Interviewer: What surface does the binder cover on this target, a predicted transcriptional regulator from Desulfovibrionaceae?

Designer: A stretch of helices and loops toward the C-terminus, mixing aromatic, aliphatic and charged side chains. All structures and binding effects here are computed, not measured.

Interviewer: The target's sequence is: MPSMVSTRFDTATLERLDEAVHALGQTRSGLIKNAVNHYLEYLTWYSAEVQKGLDDVEAGRVFSHEEVADKLKGLGVELD

The starting minibinder, 84 residues long, is: PSLMEKIMEAIEILRRLLAGEDGPGEEEALKRRFKELMRELRRAVREGRIDMDQVEEMLSPLPPSSALRFVVKELIMERRRRRQ

The predicted pose of the binder on its target:
């Protein structure tokens, strides 16, 4: 069951929000909800990436740019 | 997905490829997606659609994994090559 949340924006931010609402044909609440969900997804990714980076260091999985390029080439992946 | 989301996806895929823990069919799909993502991102960099200074700022607090460093450095190098 959804819950109501309220917050206050300064005038400049509200004007930008309303411009986006008009341009996208969305509701104000819909645009806010989408933006919050997108940011929460980013925070989840960020937390996981920090932990993975720490795990890599502890495991000695630290490779230079050239070493990564060589590993990719060995897998058949060349970007240039 | 947004360009930032594509950068994050590319980093995650590269981490999986470097770990080598996926099965052969899954690995082949990851290689295809990684090449596709890097091509799209490099094009976006050439076209000025990615603010690499902002990307570096958002990612700077992370412990820099080898995958993260590689993807970001490749895009920084792409910006330098195309703007000269």
């Amino acid at each position: 069951m959804p819950s109501m949340v309220s917050t206050r924006f300064d005038t400049a931010t509200l004007e930008r929000l309303d411009e986006a609402v008009h341009a996208l044909g969305q509701t104000r609440s819909g645009l806010i909800k989408n933006a919050v969900n997108h940011y929460l997804e980013y925070l989840t990714w960020y937390s996981a990436e920090v932990q993975k980076g720490l795990d890599d260091v502890e495991a000695g999985r630290v490779f230079s740019h050239e070493e990564v390029a060589d590993k990719l080439k060995g897998l058949g992946v060349e970007l240039d | 997905p947004s360009l930032m989301e594509k950068i994050m996806e590319a980093i995650e895929i590269l981490r999986r490829l470097l770990a080598g823990e996926d099965g052969p069919g899954e690995e082949e799909a990851l290689k295809r997606r990684f090449k596709e993502l890097m091509r799209e991102l490099r094009r976006a960099v050439r076209e000025g659609r990615i603010d690499m200074d902002q990307v570096e700022e958002m990612l700077s607090p992370l412990p820099p994994s080898s995958a993260l460093r590689f993807v970001v450095k490749e895009l920084i190098m792409e910006r330098r090559r195309r703007r000269q």

Swaps are always in the binder, and each candidate is compared with the incumbent, the best design so far. What does Phe34His do in helix 2?

Designer: The modelled interface deteriorates. Phe34 rests against target Leu72, Val77 and Leu79, while histidine yields no reliable placement. A polar ring probably suits that oily patch poorly.

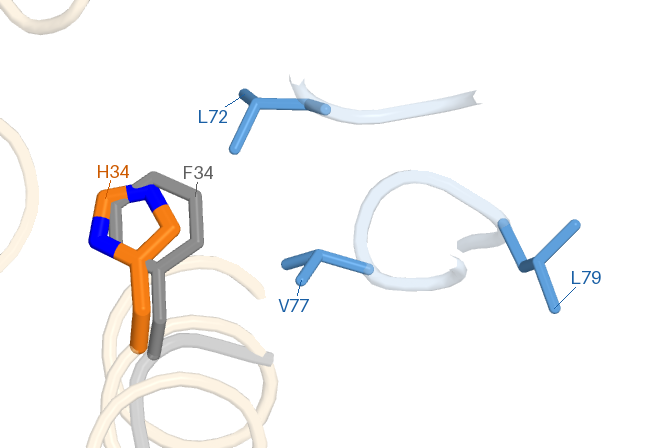
Phe34His near Leu72, Val77 and Leu79, with the old side chain gray, the new one orange and target residues blue. Each close-up shows one of several predicted models, with close polar atoms joined by dashes; a bond that most other predictions lack is treated as absent in the text.

Interviewer: Met8Phe with Arg15Met, in helix 1?

Designer: The calculation disfavors the pair and leaves the binding position uncertain. Met8 lies against target Tyr42 and Trp45, and Arg15 forms salt bridges with target Glu49 and Asp56. Uncharged methionine cannot replace those, though either swap could be responsible.

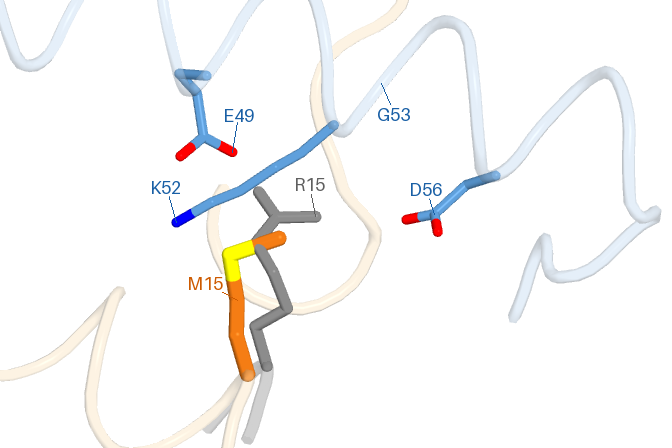
Arg15Met near target Glu49, Lys52, Gly53 and Asp56.

Interviewer: And Met8Arg alone?

Designer: It is expected to enhance affinity and becomes the incumbent. Arginine still lies against target Tyr42 and Trp45, while binder Leu68 gains contact with target Glu49. Positive charge may suit aromatic rings and this acidic neighborhood, but the contacts don't establish that.

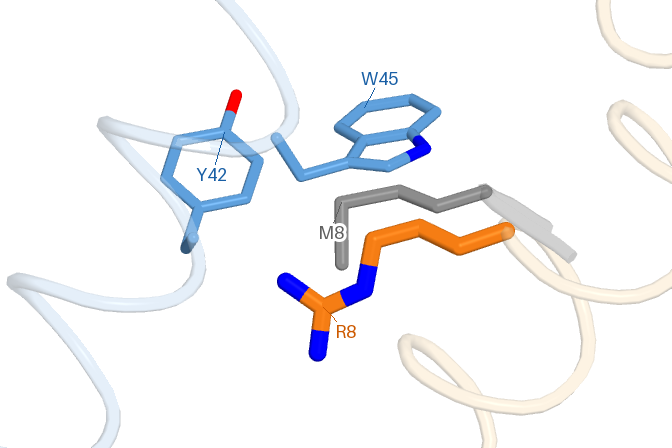
Met8Arg beside target Tyr42 and Trp45.

Interviewer: How about Phe34Ile?

Designer: It is much less likely to bind, by the model, and no dependable complex emerges. Isoleucine is hydrophobic too, so the patch around target Leu72 apparently needs phenylalanine's size or flat shape as well.

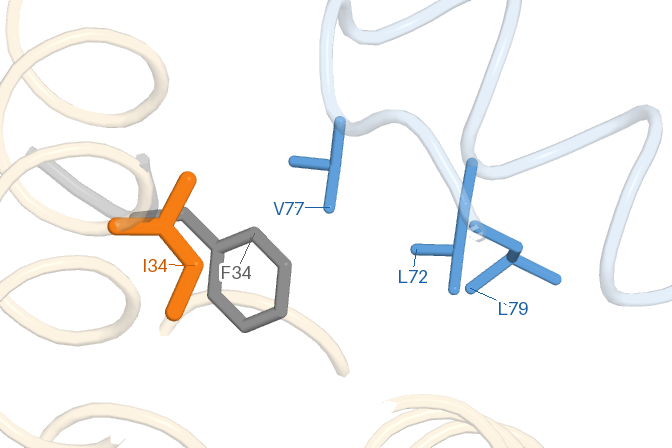
Phe34Ile near target Leu72, Val77 and Leu79.

Interviewer: Arg15Ser together with Met38Phe?

Designer: They are expected to reduce affinity. Short serine hardly reaches target Glu49 and Lys52, losing the salt bridge to the former. In helix 2, Phe38 meets target Leu79 as methionine does. The missing bridge is plausibly the cost, though it isn't isolated.

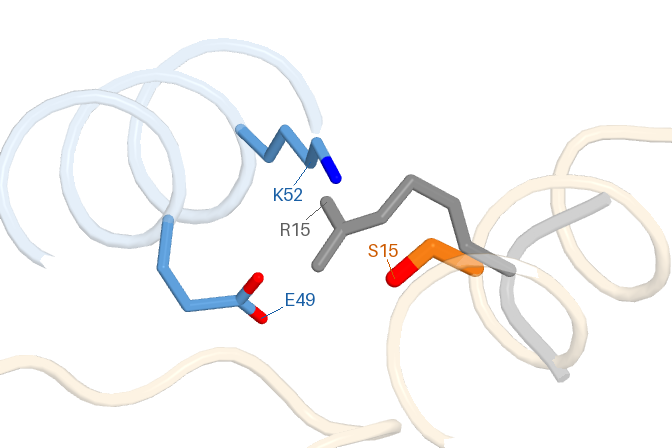
Arg15Ser beside target Glu49 and Lys52.

Interviewer: Met58Phe in helix 3, with Lys73Leu in helix 4?

Designer: The modelled interface deteriorates. Phe58 keeps target Trp45, adding Tyr42 and a backbone hydrogen bond to Tyr46. Leu73 settles against target His65, which lysine only grazes. These added contacts don't explain the decline.

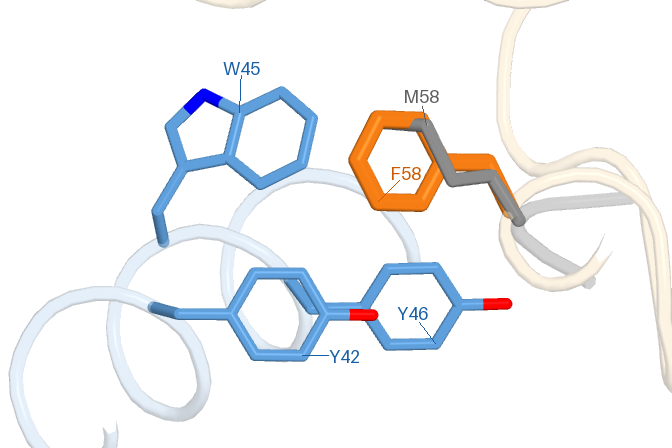
Met58Phe among target Tyr42, Trp45 and Tyr46.

Interviewer: What of Arg8Ile, Glu27Met, Lys31Arg and Met58Val?

Designer: The calculation strongly disfavors them and cannot place the binder with confidence. In helix 2, Glu27 brushes target Leu75 and Lys31 hydrogen-bonds to its backbone. Arg8 and Met58 both touch target Trp45. Their β-branched replacements may fit poorly in helices, but no single cause stands out.

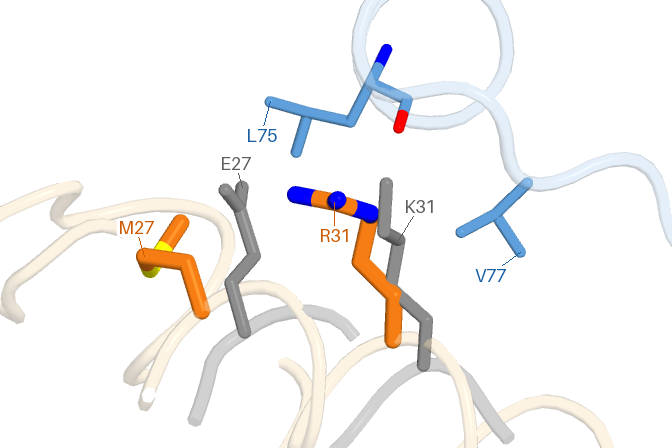
Lys31Arg and Glu27Met near target Leu75 and Val77.

Interviewer: Met58Leu, Leu62Gln, Arg69Pro and Arg79Tyr?

Designer: This candidate is less likely to bind, by the model. Leu58 touches target Tyr42 as well as Trp45, but polar Gln62, in a loop, loses target Val50. Pro69 drops a hydrogen bond to the backbone of target Phe63 and may strain helix 4. Binder position 79 has no lasting contact either way.

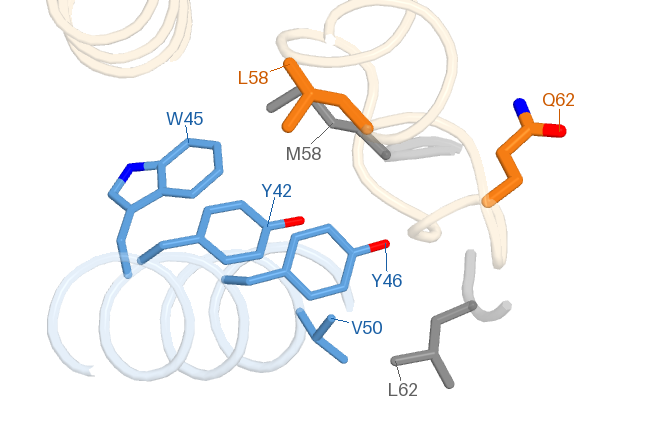
Met58Leu and Leu62Gln near target Tyr42, Trp45, Tyr46 and Val50.

Interviewer: Arg8Lys, Lys31Thr, Met52Ile and Arg69Ser?

Designer: The modelled interface improves, and all four carry forward. Lys8 keeps target Trp45 but not Tyr42, and Thr31 keeps Leu75 but not Val77. Positions 31 and 69 give up their hydrogen bonds, while binder position 52 stays out of steady contact. Binder Leu17 and Glu27 now rest on target Leu75, and Leu18 on Phe63. That extra packing may outweigh the losses.

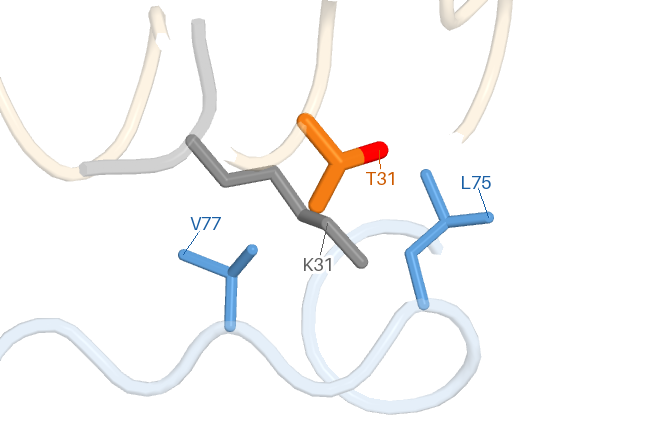
Lys31Thr beside target Leu75 and Val77.

Interviewer: What happens with Lys8Arg and Ser65Pro?

Designer: Together they are expected to reduce affinity sharply. Arg8 regains target Tyr42, and Pro65, in the loop, presses on target Glu49 and Gly53, which serine merely skims. Binder Glu12 trades its salt bridge with target Lys52 for a hydrogen bond to Trp45. None of this clearly explains so large a drop.

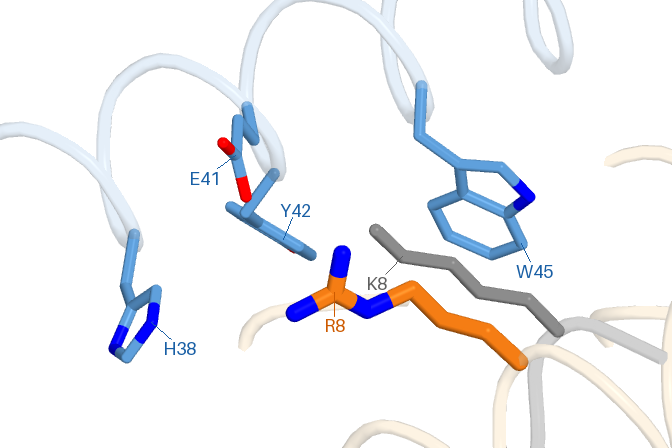
Lys8Arg near target His38, Glu41, Tyr42 and Trp45.

Interviewer: Lys8Leu, Ile11Phe, Glu12Lys and Phe34Gly?

Designer: The calculation heavily disfavors this set, and no convincing arrangement remains. Positions 8 and 11 both normally touch target Trp45. Lys12 reverses the charge that pairs with target Lys52, and glycine removes the ring covering target Leu72. Any of these could hurt.

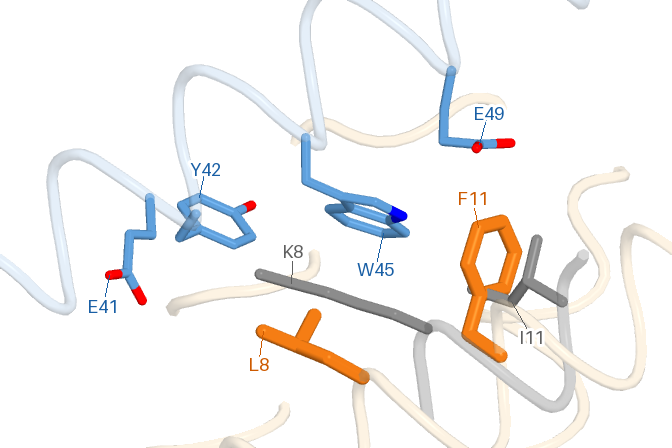
Lys8Leu and Ile11Phe near target Glu41, Tyr42, Trp45 and Glu49.

Interviewer: Met58Leu, Ser60Lys, Pro64Asn and Ser66Pro?

Designer: The modelled interface deteriorates greatly. Positions 58 and 60 lose their backbone hydrogen bonds to target Tyr46, though Leu58 forms one to Tyr42. Asn64 abandons proline's seat on target Tyr46, Glu49 and Val50. Pro66 still touches target Phe63 but cannot donate serine's hydrogen bond to its backbone. The loop appears to shift unfavorably.

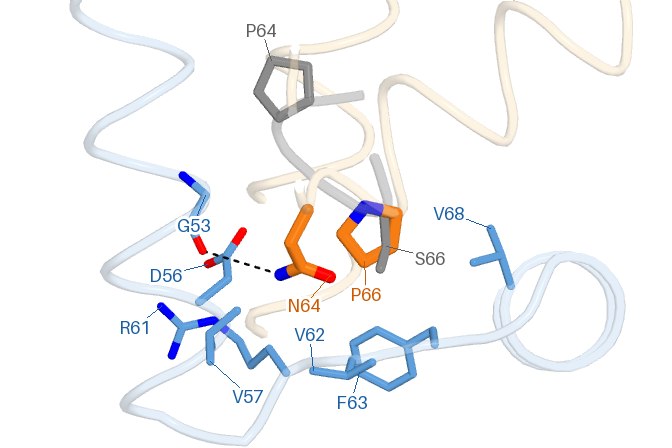
Ser66Pro and Pro64Asn near target Gly53, Asp56, Val57, Arg61, Val62, Phe63 and Val68.

Interviewer: Glu12Leu, Leu18Val, Phe34Tyr and Ser66Gly?

Designer: By the model, binding becomes far less likely, with no trustworthy position for the binder. The swaps remove the charge facing target Lys52 and the hydroxyl beside Phe63, shorten the side chain against Val68 and Lys71, and add polarity near Leu72. Their effects can't be separated.

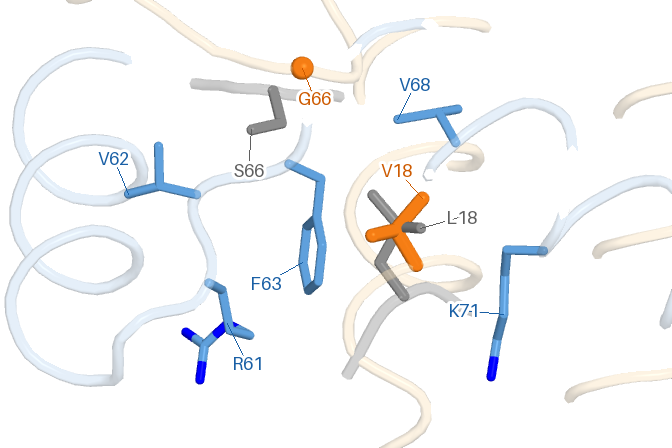
Leu18Val and Ser66Gly near target Arg61, Val62, Phe63, Val68 and Lys71.

Interviewer: Glu21Gln, Arg42Lys, Ser60Asn and Pro64Met?

Designer: The modelled interface is about as good as before, so the incumbent stays. Position 21 still has no regular partner, and Lys42 loses arginine's hold on target Leu79. Asn60 preserves the backbone hydrogen bond to target Tyr46, while Met64 covers Tyr46 and Val50. The loop seems to tolerate another nonpolar residue there.

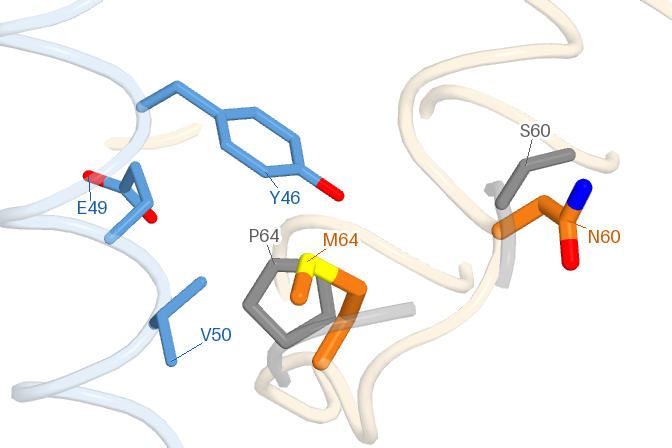
Pro64Met and Ser60Asn beside target Tyr46, Glu49 and Val50.

Interviewer: Pro64Leu with Ser65Pro?

Designer: The calculation favors the pair, making it the incumbent. Leu64 retains only target Tyr46, while Pro65 fits against target Glu49, Lys52 and Gly53. Binder Leu62 and Pro63 gain target Val50 and Leu54, and Ser60 bonds to Tyr46 through its side chain instead of its backbone. Shifting the proline along may seat the loop better. Ser65Pro and the loss of binder Glu12's salt bridge, which recurs here, also accompany the earlier sharp drop, so context evidently matters.

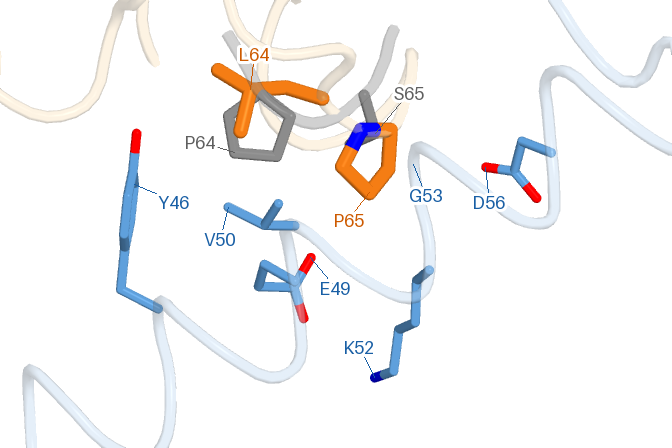
Ser65Pro and Pro64Leu near target Tyr46, Glu49, Val50, Lys52, Gly53 and Asp56.

Interviewer: Leu18Asn and Glu74Phe?

Designer: Expect a steep reduction in predicted affinity, with the complex poorly defined. Asparagine puts a polar group where leucine meets target Phe63, Val68 and Lys71. In helix 4, phenylalanine cannot make glutamate's hydrogen bond to target His65. Both are plausible costs.

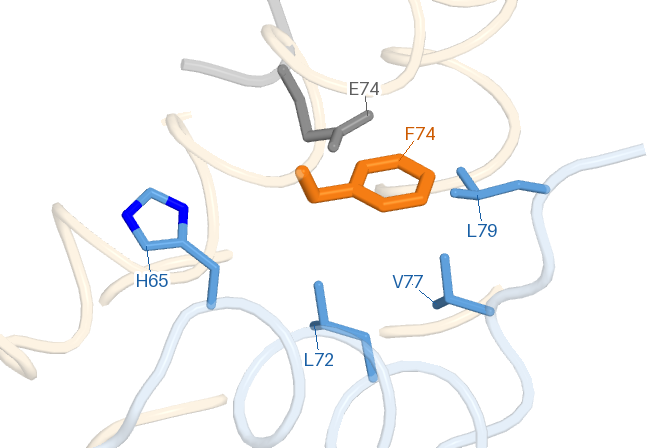
Glu74Phe near target His65, Leu72, Val77 and Leu79.

Interviewer: Glu27Met, Arg42Lys, Met58Leu and Ser66Pro?

Designer: This candidate is disfavored by the calculation. Met27 keeps target Leu75 and Leu58 spreads across target Tyr42, Trp45 and Tyr46. But Lys42 scarcely reaches target Leu79, Pro66 loses the hydrogen bond to target Phe63, and binder Ser60 and Leu64 let go of Tyr46. Those losses may dominate.

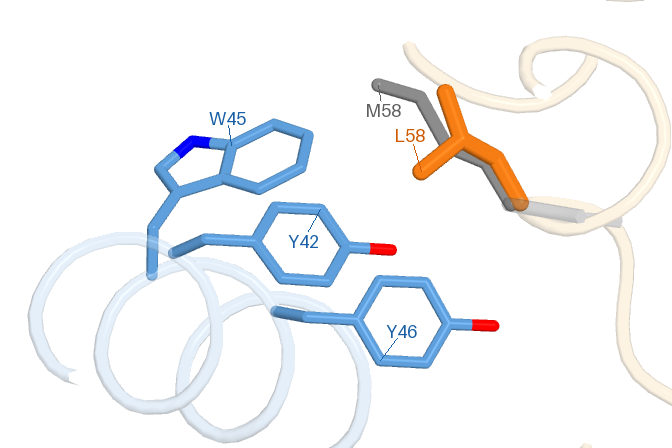
Met58Leu among target Tyr42, Trp45 and Tyr46.

Interviewer: And Leu68Ile, in helix 4?

Designer: The modelled interface deteriorates markedly. Leucine touches target Trp45 and Glu49, whereas isoleucine keeps only Trp45. Since they are isomers, shape is the likely issue: branching near the backbone changes reach and suits helices less.

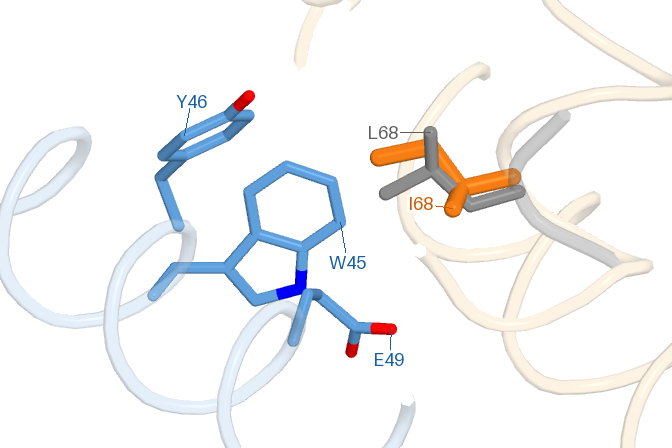
Leu68Ile beside target Trp45, Tyr46 and Glu49.

Interviewer: Which design comes out best overall?

Designer: The one carrying Met8Lys, Lys31Thr, Met52Ile, Pro64Leu, Ser65Pro and Arg69Ser. The calculation favors it strongly over the start and predicts its interface confidently.

Its sequence is: PSLMEKIKEAIEILRRLLAGEDGPGEEEALTRRFKELMRELRRAVREGRIDIDQVEEMLSPLPLPSALSFVVKELIMERRRRRQ

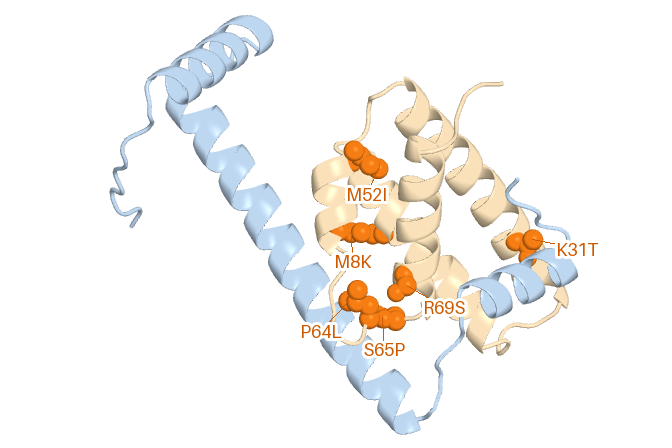
The final complex, with the target pale blue, the binder pale orange and side chains that differ from the start as orange spheres.

Interviewer: So what does this target want from a binder?

Designer: The predictions favor hydrophobic side chains of specific shape: binder Phe34 against target Leu72 and Val77, and binder Leu68 against target Trp45 and Glu49. A long, positive side chain at position 8 suits target Trp45. Single swaps support those choices.

Combined swaps suggest keeping binder Arg15 for target Glu49, Leu18 for Phe63 and Val68, and the hydrogen bonds from Ser66 and Glu74 to target Phe63 and His65. They also favor a nonpolar binder loop at 62 to 65, covering target Tyr46, Val50 and Leu54. Binder Phe70 spans target His65, Val68, Ala69, Leu72 and Leu79, but is never varied.

The predictions argue against polar or smaller replacements for Phe34, isoleucine at 68, and assuming that more contacts make a better design.